The starting design is an antibody Fv set against a BrnT family toxin from an Acidobacteriota bacterium. All structures and outcomes described here are computed predictions, untested by experiment.

Target sequence: MFRWDESKREKVIAEHGVDFAGIEDVFDDPFGVYYDDFNHSGEEMRYAVIGKTARYGLVILIFSAQGEEIRFITARRAEKWMVKKYERQRKRY

Starting design: VH: DVQLQESGPGLVKPSQSLSLTCSVTGYSITGFDRWNWIRQFPGNKLEWMGYIFFAGYTRYNPSLKNRVSITRDTSKNQFFLKLNSVTAEDTARYYCTRTYNQVVYWGQGTLVTVSA VL: DIVMTQSQKFMSTSVGDRVSITCKASQNIGEYVAWYQQKPGQSPKLLIYSASIRNTGVPDRFTGSGSGTDFTLTINNMKSEDLADYFCQQTLGGLSTFGAGTKLELK

The predicted pose of the binder on its target:
């Protein structure tokens, strides 16, 4: 189950041009690259995924998980170094 | 050294539910791998049934969506298949598998026969 | 649903031959194809993923090729231990489907 703060969703659209509601399919990318403790805050476990979306191409999504709920924290289109990392993992070399 | 082992009843009566367990050792099921159920019918046809993923996110084969559910118990490092309203056409060898970066690791498979 | 078609159910071959097994997807799936080998009494074994990348430990006589809708698994210098069933699988997105399989037999 996916959720987010609506005011944060609006902020991310304004600042990054990415809508949380348009990127849930990032979790269906078999080549998604995942990280634990991305930009660790010390108060909650955060994760990151670099993965493909139909609407925006390759994105990075920062999220947290509580039980069976995934909360979106922020998202943006992937930068060049993220694209390189995604491609390197996809080729498994 | 990741190992997957299927277990459960080998014989199920029509109209009942089929329930199987996959016990995973050597690796935690709480990460970002996909944990699948795949079955193989008499005649060797393979069918992907679905997977469970991070935070309990699931995807199911649309042809089975009304009958199949996949769950997990992270404290036991196990995940489960439930298939409702079985018929003889559900007789198959059932495999649990792990998908990590396109590499797939298979269990040994367990035969389930649906018969009166 | 993406249908994966293996048009040859059986193929007769000889040791030393070059064998090509084909698989056709019902729509463009890029390079999201895997190939499996299965011997009697065993679980399927991953040979090739991403259409052309050999899995660890797979002999180099196995090669995969193709993109889009048409895919081929080629065995160069066929050996008796290569007698098995071979399956293609589409791996695009979160949903997956398999071809019906091709059984290799000795002449």
């Amino acid at each position: 189950m996916f959720r987010w703060d609506e005011s944060k969703r609006e902020k991310v659209i304004a600042e990054h041009g990415v809508d949380f509601a348009g990127i849930e399919d990032v979790f269906d990318d078999p080549f998604g690259v995942y990280y634990d403790d991305f930009n660790h805050s010390g108060e909650e476990m955060r994760y990151a995924v670099i993965g493909k979306t139909a609407r925006y191409g390759l994105v990075i999504l920062i999220f947290s998980a509580q039980g069976e709920e995934i909360r979106f924290i922020t998202a943006r289109r992937a930068e060049k170094w993220m694209v390189k990392k995604y491609e390197r993992q996809r080729k498994r070399y | 050294d990741v190992q997957l082992q299927e277990s459960g009843p080998g014989l199920v009566k029509p109209s009942q539910s089929l329930s199987l367990t996959c016990s995973v050792t050597g690796y935690s099921i709480t990460g970002f791998d996909r944990w699948n159920w795949i079955r193989q019918f008499p005649g060797n046809k393979l069918e992907w049934m679905g997977y469970i993923f991070f935070a309990g996110y699931t995807r199911y084969n649309p042809s089975l969506k009304n009958r199949v559910s996949i769950t997990r118990d992270t404290s036991k490092n196990q995940f489960f298949l439930k298939l409702n309203s079985v018929t003889a056409e559900d007789t198959a060898r059932y495999y649990c598998t792990r998908t990590y970066n396109q590499v797939v690791y298979w269990g040994q498979g367990t035969l389930v026969t649906v018969s009166a | 649903d993406i249908v994966m078609t293996q048009s040859q159910k059986f193929m007769s071959t000889s040791v030393g031959d070059r064998v090509s097994i084909t698989c056709k997807a019902s729509q463009n799936i890029g390079e999201y194809v895997a190939w499996y080998q299965q011997k009697p009494g065993q679980s399927p074994k991953l040979l090739i993923y991403s259409a052309s990348i050999r899995n660890t430990g797979v002999p180099d006589r196995f090669t995969g090729s193709g993109s889009g809708t048409d895919f081929t698994l080629t065995i160069n210098n066929m050996k008796s231990e290569d007698l098995a069933d071979y399956f293609c699988q589409q791996t695009l997105g979160g949903l997956s489907t398999f071809g019906a399989g091709t059984k290799l037999e000795l002449k």

Heavy- and light-chain residues carry the prefixes H: and L:, and target residues carry none. Numbering runs sequentially along each chain rather than by an antibody scheme.

The heavy chain lays H:F32, H:F53, H:F54 and H:Y57 across a largely aromatic surface formed by F2, F27, Y34, Y47 and F63. Beside it, H:R59 forms a salt bridge with D28. CDR-H3 and the light chain meet F31 and the stretch from Q89 to R92. Each candidate is built on the current lead, initially this design, and compared with it.

The first candidate combines H:F53I, H:F54L, H:A55N and L:V33F. H:F53 rests on F27 and Y34, H:F54 on Y47, F63 and A65, and H:A55 on I70, while L:V33 has no steady contact. The target is predicted to find this a far looser partner, and no reliable pose emerges. Removing two rings from the aromatic surface is a plausible cause, although no mutation is isolated.

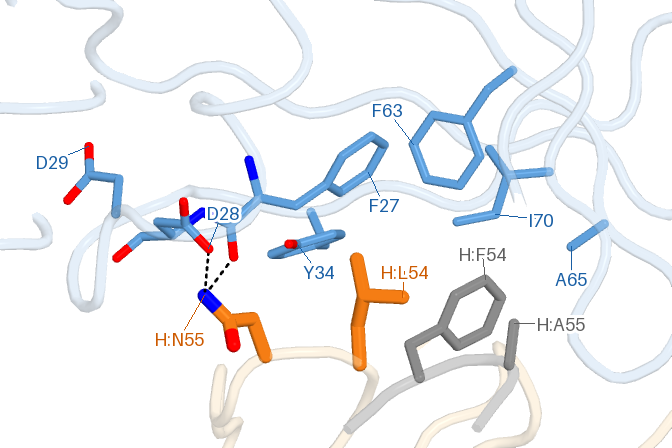
H:F54L and H:A55N near F27, Y34, F63 and I70, with old side chains gray, new ones orange and target residues blue. These views use one predicted model apiece and draw its polar contacts as dashes; the discussion ignores those that don't recur across predictions.

H:G56F places a ring at a CDR-H2 glycine that has no stable contact. Predicted binding goes down. The phenylalanine reaches G67 and E68, but H:A55 loses I70, suggesting that in this setting a hydrophobic contact is traded for a less suitable, more polar one.

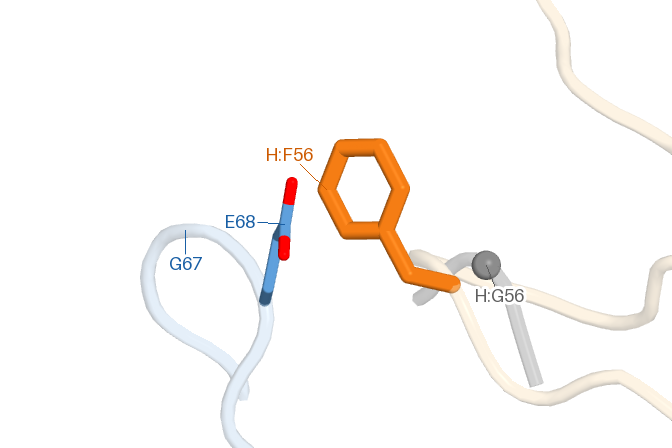
H:G56F beside G67 and E68.

H:F32Y and H:R34N alter a ring lying on Y34 and Y47 and an arginine hydrogen-bonded to the F27 backbone. The predicted effect is a large reduction in binding, with no dependable pose. Asparagine may be too short to reach that backbone, or the added hydroxyl may fit poorly among the tyrosines.

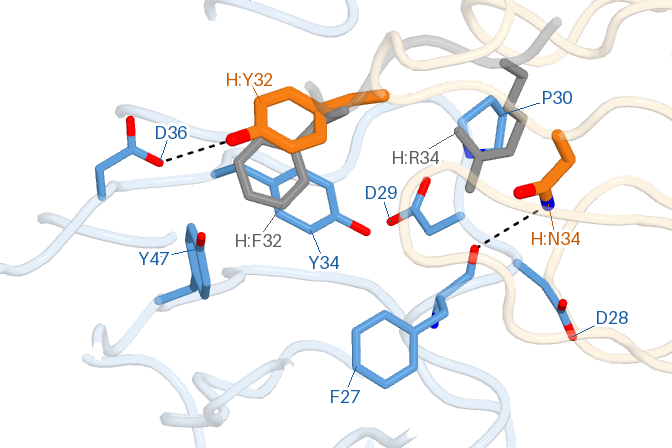
H:F32Y and H:R34N with F27, D28, Y34 and Y47.

The next candidate carries H:Y51V, L:Y49T, L:S50D and L:I53L. H:Y51 grazes F27 and D28, L:S50 grazes F31, and L:Y49 and L:I53 lie against R92 and K91 respectively. The set is computed to be strongly affinity-reducing, and the complex cannot be placed with confidence. Shrinking two tyrosines may remove support from both chains at once.

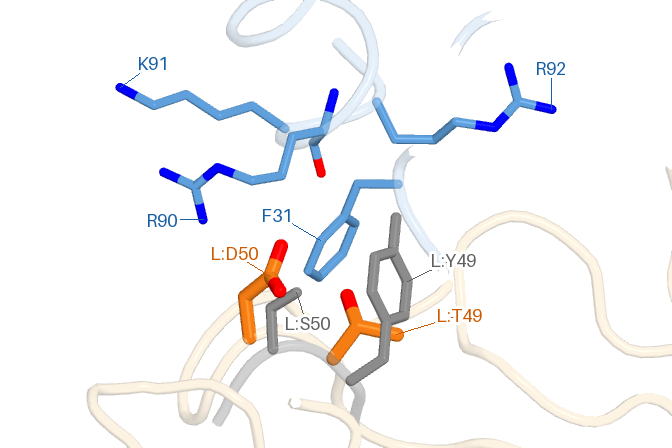
L:S50D and L:Y49T overlaid on the earlier pose, near F31, R90, K91 and R92.

L:L92F enlarges a CDR-L3 residue with no lasting hold on the target. The target is expected to find this an essentially unchanged partner. Although H:A55 picks up E68 and L:I53 picks up R92, the new ring engages nothing, which probably explains its indifference. The mutation is not kept.

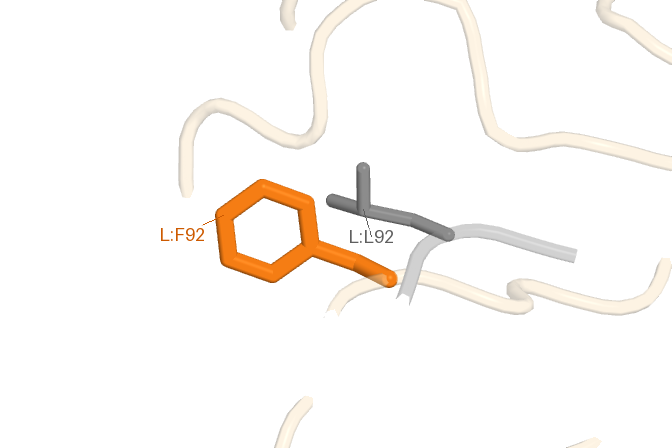
L:L92F, with no target residue close enough to draw.

H:Y100W replaces a CDR-H3 tyrosine that only brushes R92. Modelled binding falls. The tryptophan finds no steady partner, H:Q102 loses its hydrogen bond to the R90 backbone, and L:Y49 moves from R92 to Y93. The larger ring appears to disturb its neighbours without contributing itself.

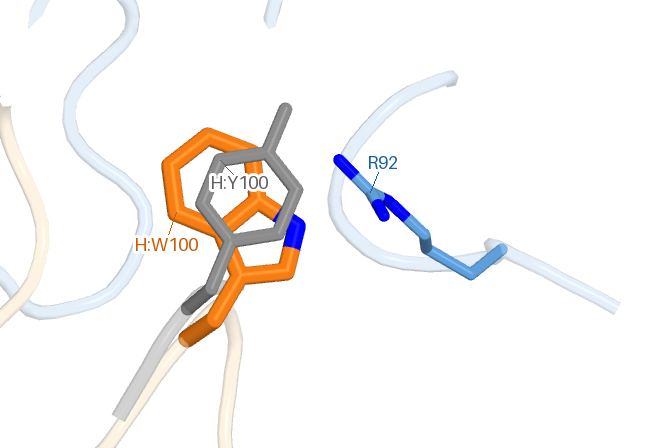
H:Y100W near R92.

H:F32Y returns, now with H:Q102F. H:F32 sits on Y34 and Y47, while H:Q102 lies against F31 and bonds to the R90 backbone. The prediction is sharply reduced binding, without a credible pose. Phenylalanine cannot replace the glutamine's side-chain hydrogen bond. Both candidates containing H:F32Y fare badly, which casts suspicion on the hydroxyl without isolating it.

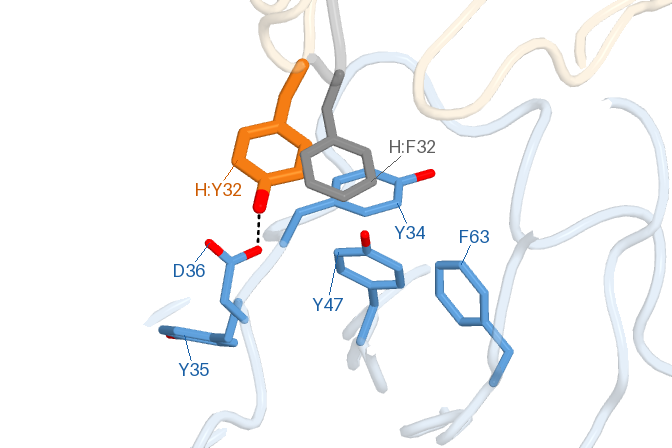
H:F32Y among Y34, D36, Y47 and F63.

H:G31F, H:G56F, H:T99I and L:T91V add hydrophobic character at three heavy-chain positions without steady contacts and at L:T91, which skims P30. The combination is predicted to be affinity-enhancing and becomes the current lead. H:F31 covers A65 and I70, and H:F56 now meets M1, F2, E68 and I70. H:I99 remains out of contact and L:V91 still skims P30, while L:Y32 gains P30 and L:S50 gains F31. Wider hydrophobic coverage may outweigh the lost H:A55–I70 contact and H:Q102–R90 bond. Since H:G56F alone was unfavorable, its companions evidently matter.

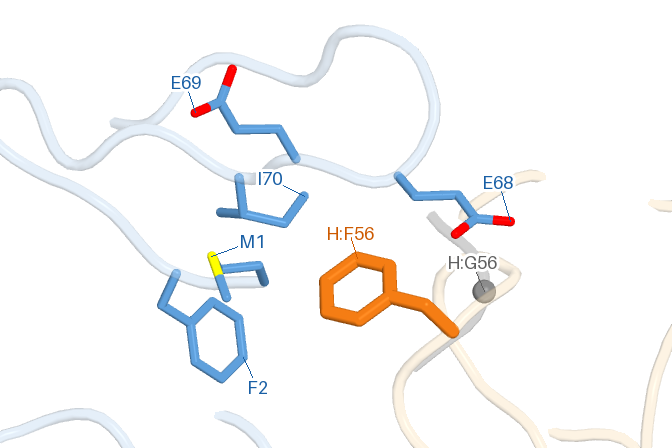
H:G56F with M1, F2, E68 and I70.

H:Q102F is then combined with L:E31W, L:V91D and L:G94N. In the current lead, H:Q102 touches F31 and hydrogen-bonds with P30 and R92, L:E31 pairs with R90, and L:V91 and L:G94 lie at the fringes of P30 and D28. The target is predicted to find this a looser partner. H:F102 contacts F31, R90 and Y93, but L:W31 merely grazes R90, and L:Y49 loses its bonds to R90 and R92. The new rings seem not to repay the lost salt bridge and hydrogen bonds.

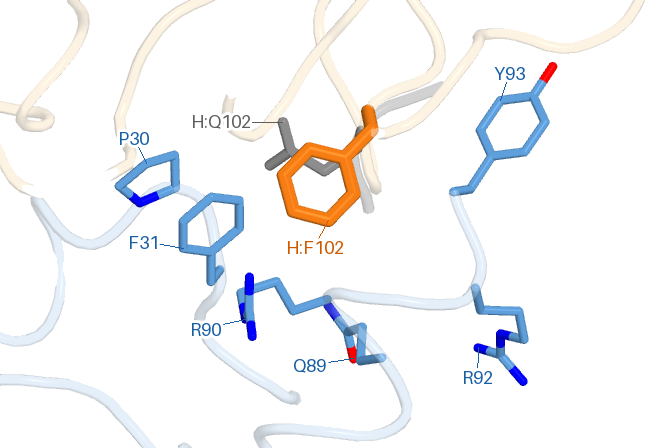
H:Q102F near P30, F31, R90, R92 and Y93.

H:Y57R and H:Q102L change a tyrosine that touches F2 and bonds to D28, together with the same glutamine. Computed binding drops. H:R57 retains F2 and forms salt bridges with E24 and D28, while H:L102 contacts F31 and R90 without hydrogen bonding. L:Y49 and L:N55 both release R92. These losses may outweigh the new charge pairs, though the two mutations cannot be separated.

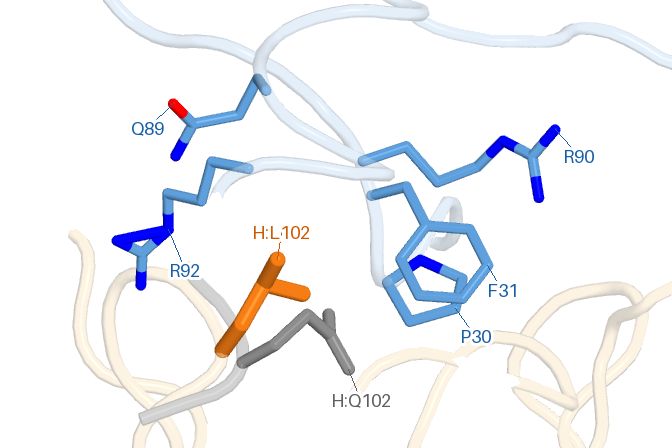
H:Q102L near P30, F31, R90 and R92.

Another candidate joins H:F53Y, H:F54I, L:E31N and L:G94H. H:F53 lies on F27 and Y34, and H:F54 on F27, F63 and I70; L:E31 pairs with R90, and L:G94 borders D28. The model calls for much weaker binding and gives no trustworthy pose. Altering the central phenylalanines again seems costly, although removing the salt bridge may contribute.

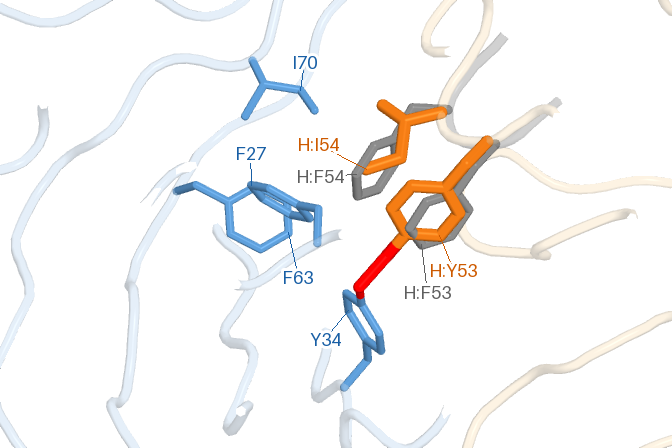
H:F54I and H:F53Y against F27, Y34, F63 and I70.

H:F32Q alone substitutes an amide for the ring on Y34 and Y47. It is predicted to be affinity-reducing. The glutamine makes only glancing contact with Y34 and D36, and H:F54 loses F63 as H:F31 gains it. This isolated change suggests that the site prefers a broad, nonpolar face.

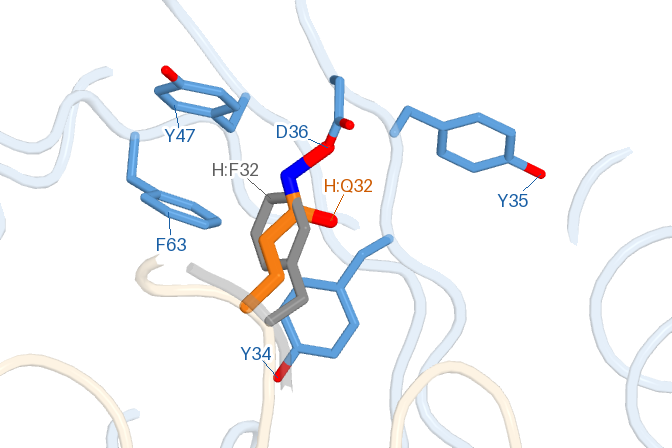
H:F32Q beside Y34, D36, Y47 and F63.

L:Y32F and L:G93K modify a tyrosine resting on P30 and F31 and a glycine at the edge of D28. The target is expected to find this a tighter partner, and the candidate becomes the current lead. The pose shifts, with L:F32 settling on K52, T53 and A54 and L:K93 lying loosely near D25, D28 and A54. H:F32 gains F63, H:R34 gains P30 and a bond to the D29 backbone, and L:Y49 gives up R90 and R92. The benefit may come from this reseating, perhaps helped by a positive charge near the aspartates, but neither mutation can be credited alone.

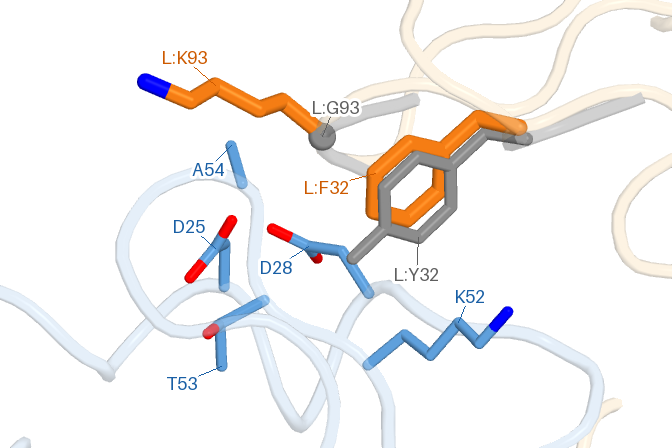
L:Y32F and L:G93K near D25, D28, K52, T53 and A54, with the earlier binder overlaid on the new pose.

L:G30L adds a side chain at a CDR-L1 position with no steady contact. Predicted binding goes up, and the mutation joins the current lead. The leucine rests on A54, and L:E31 gains packing against K52. It probably extends the nonpolar contact that L:F32 makes with this part of the target.

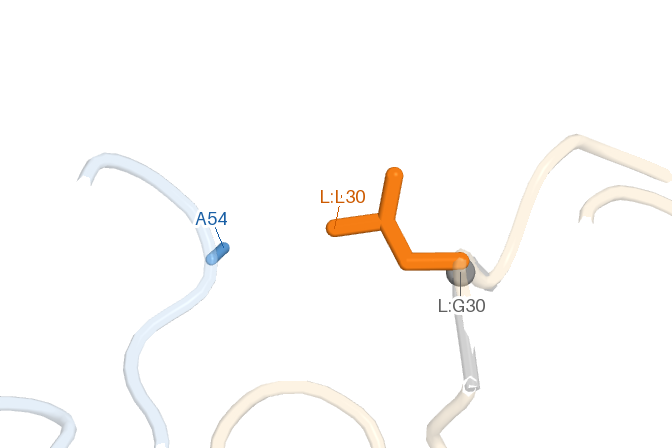
L:G30L beside A54.

H:F32R, H:F54H, H:Y57Q and H:N101G are introduced together. The three original rings collectively cover F2, F27, D28, Y34, Y47, F63 and I70, while H:N101 touches V33 and bonds to the Y34 backbone. The predicted result is a severe loss of binding, with no settled pose. Polar replacements presumably suit this hydrophobic surface poorly, and glycine removes the asparagine side chain altogether.

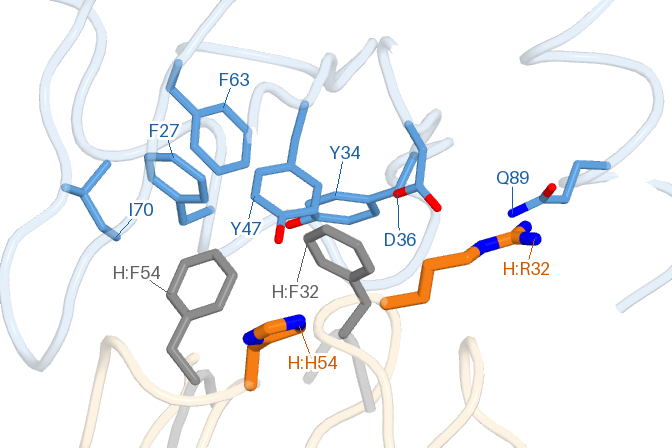
H:F32R and H:F54H with F27, Y34, Y47, F63 and I70.

H:F56G restores the original glycine, removing a ring from E68 and I70. The reversion is computed to be about affinity-neutral and is not adopted. The glycine scarcely reaches E68, but H:A55 takes over E68 and I70, and H:F54 gains A65. Its neighbours apparently compensate, so H:F56 seems dispensable in this background.

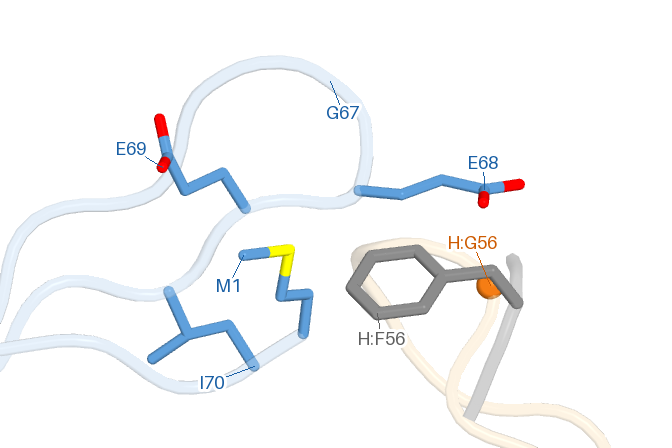
H:F56G near G67, E68 and I70.

L:E31T shortens and neutralizes a glutamate that now packs against K52 and forms a salt bridge with it. The target is predicted to find this much the same partner, and the glutamate stays. Threonine hydrogen-bonds to K52 through both side chain and backbone, which may adequately replace the charge pair.

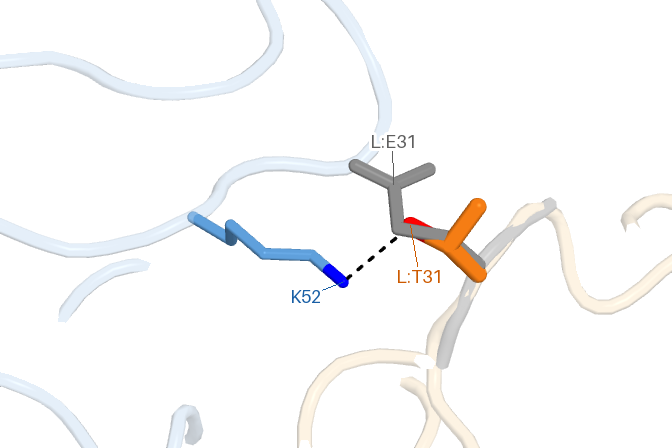
L:E31T beside K52.

H:R59Q and L:G94F both act near D28, which forms a salt bridge with the arginine and lightly touches the glycine. Modelled binding falls steeply, and no convincing pose is found. Lost charge pairing, crowding by the new ring, or both could be responsible.

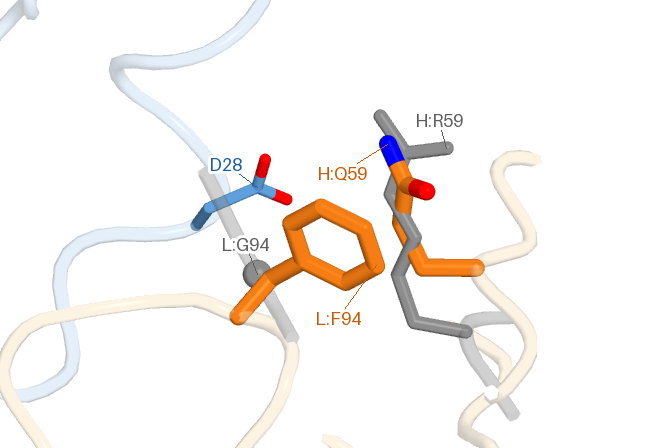
H:R59Q and L:G94F around D28.

The best design overall is therefore the one completed by L:G30L, which also carries H:G31F, H:G56F, H:T99I, L:Y32F, L:T91V and L:G93K. It is predicted to bind far better than the starting design, with a confidently modelled interface.

Final design: VH: DVQLQESGPGLVKPSQSLSLTCSVTGYSITFFDRWNWIRQFPGNKLEWMGYIFFAFYTRYNPSLKNRVSITRDTSKNQFFLKLNSVTAEDTARYYCTRIYNQVVYWGQGTLVTVSA VL: DIVMTQSQKFMSTSVGDRVSITCKASQNILEFVAWYQQKPGQSPKLLIYSASIRNTGVPDRFTGSGSGTDFTLTINNMKSEDLADYFCQQVLKGLSTFGAGTKLELK

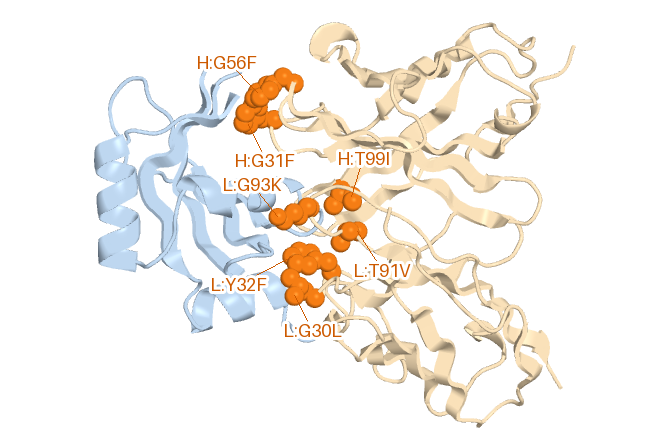
The final complex, with the target pale blue, the binder pale orange and side chains that differ from the start as orange spheres.

For this target, the predictions favor aromatic coverage of F2, F27, Y34, Y47, F63 and I70, supplied by phenylalanines at H:32, H:53 and H:54 and tyrosine at H:57. The evidence is most direct at H:32, since the others change only in combination. They also favor retaining the polar contacts beside this patch: H:R59, H:Y51 and H:Y57 at D28, H:R34 at the F27 and D29 backbone, H:N101 at the Y34 backbone, and H:Q102 at the backbone of F31 and Y86.

Around that core, the favored design places nonpolar side chains against A54 (L:L30 and L:F32), P30 (H:I99 and L:V91) and A65 (H:F31), while L:Y49 covers F31 and Y86. K52 accepts either glutamate or threonine at L:31, and the ring at H:56 appears optional. The predictions argue against shrinking the central rings or making them polar, exchanging hydrogen-bonding side chains for hydrophobic ones, and adding bulk that displaces existing contacts, as tryptophan does at H:100.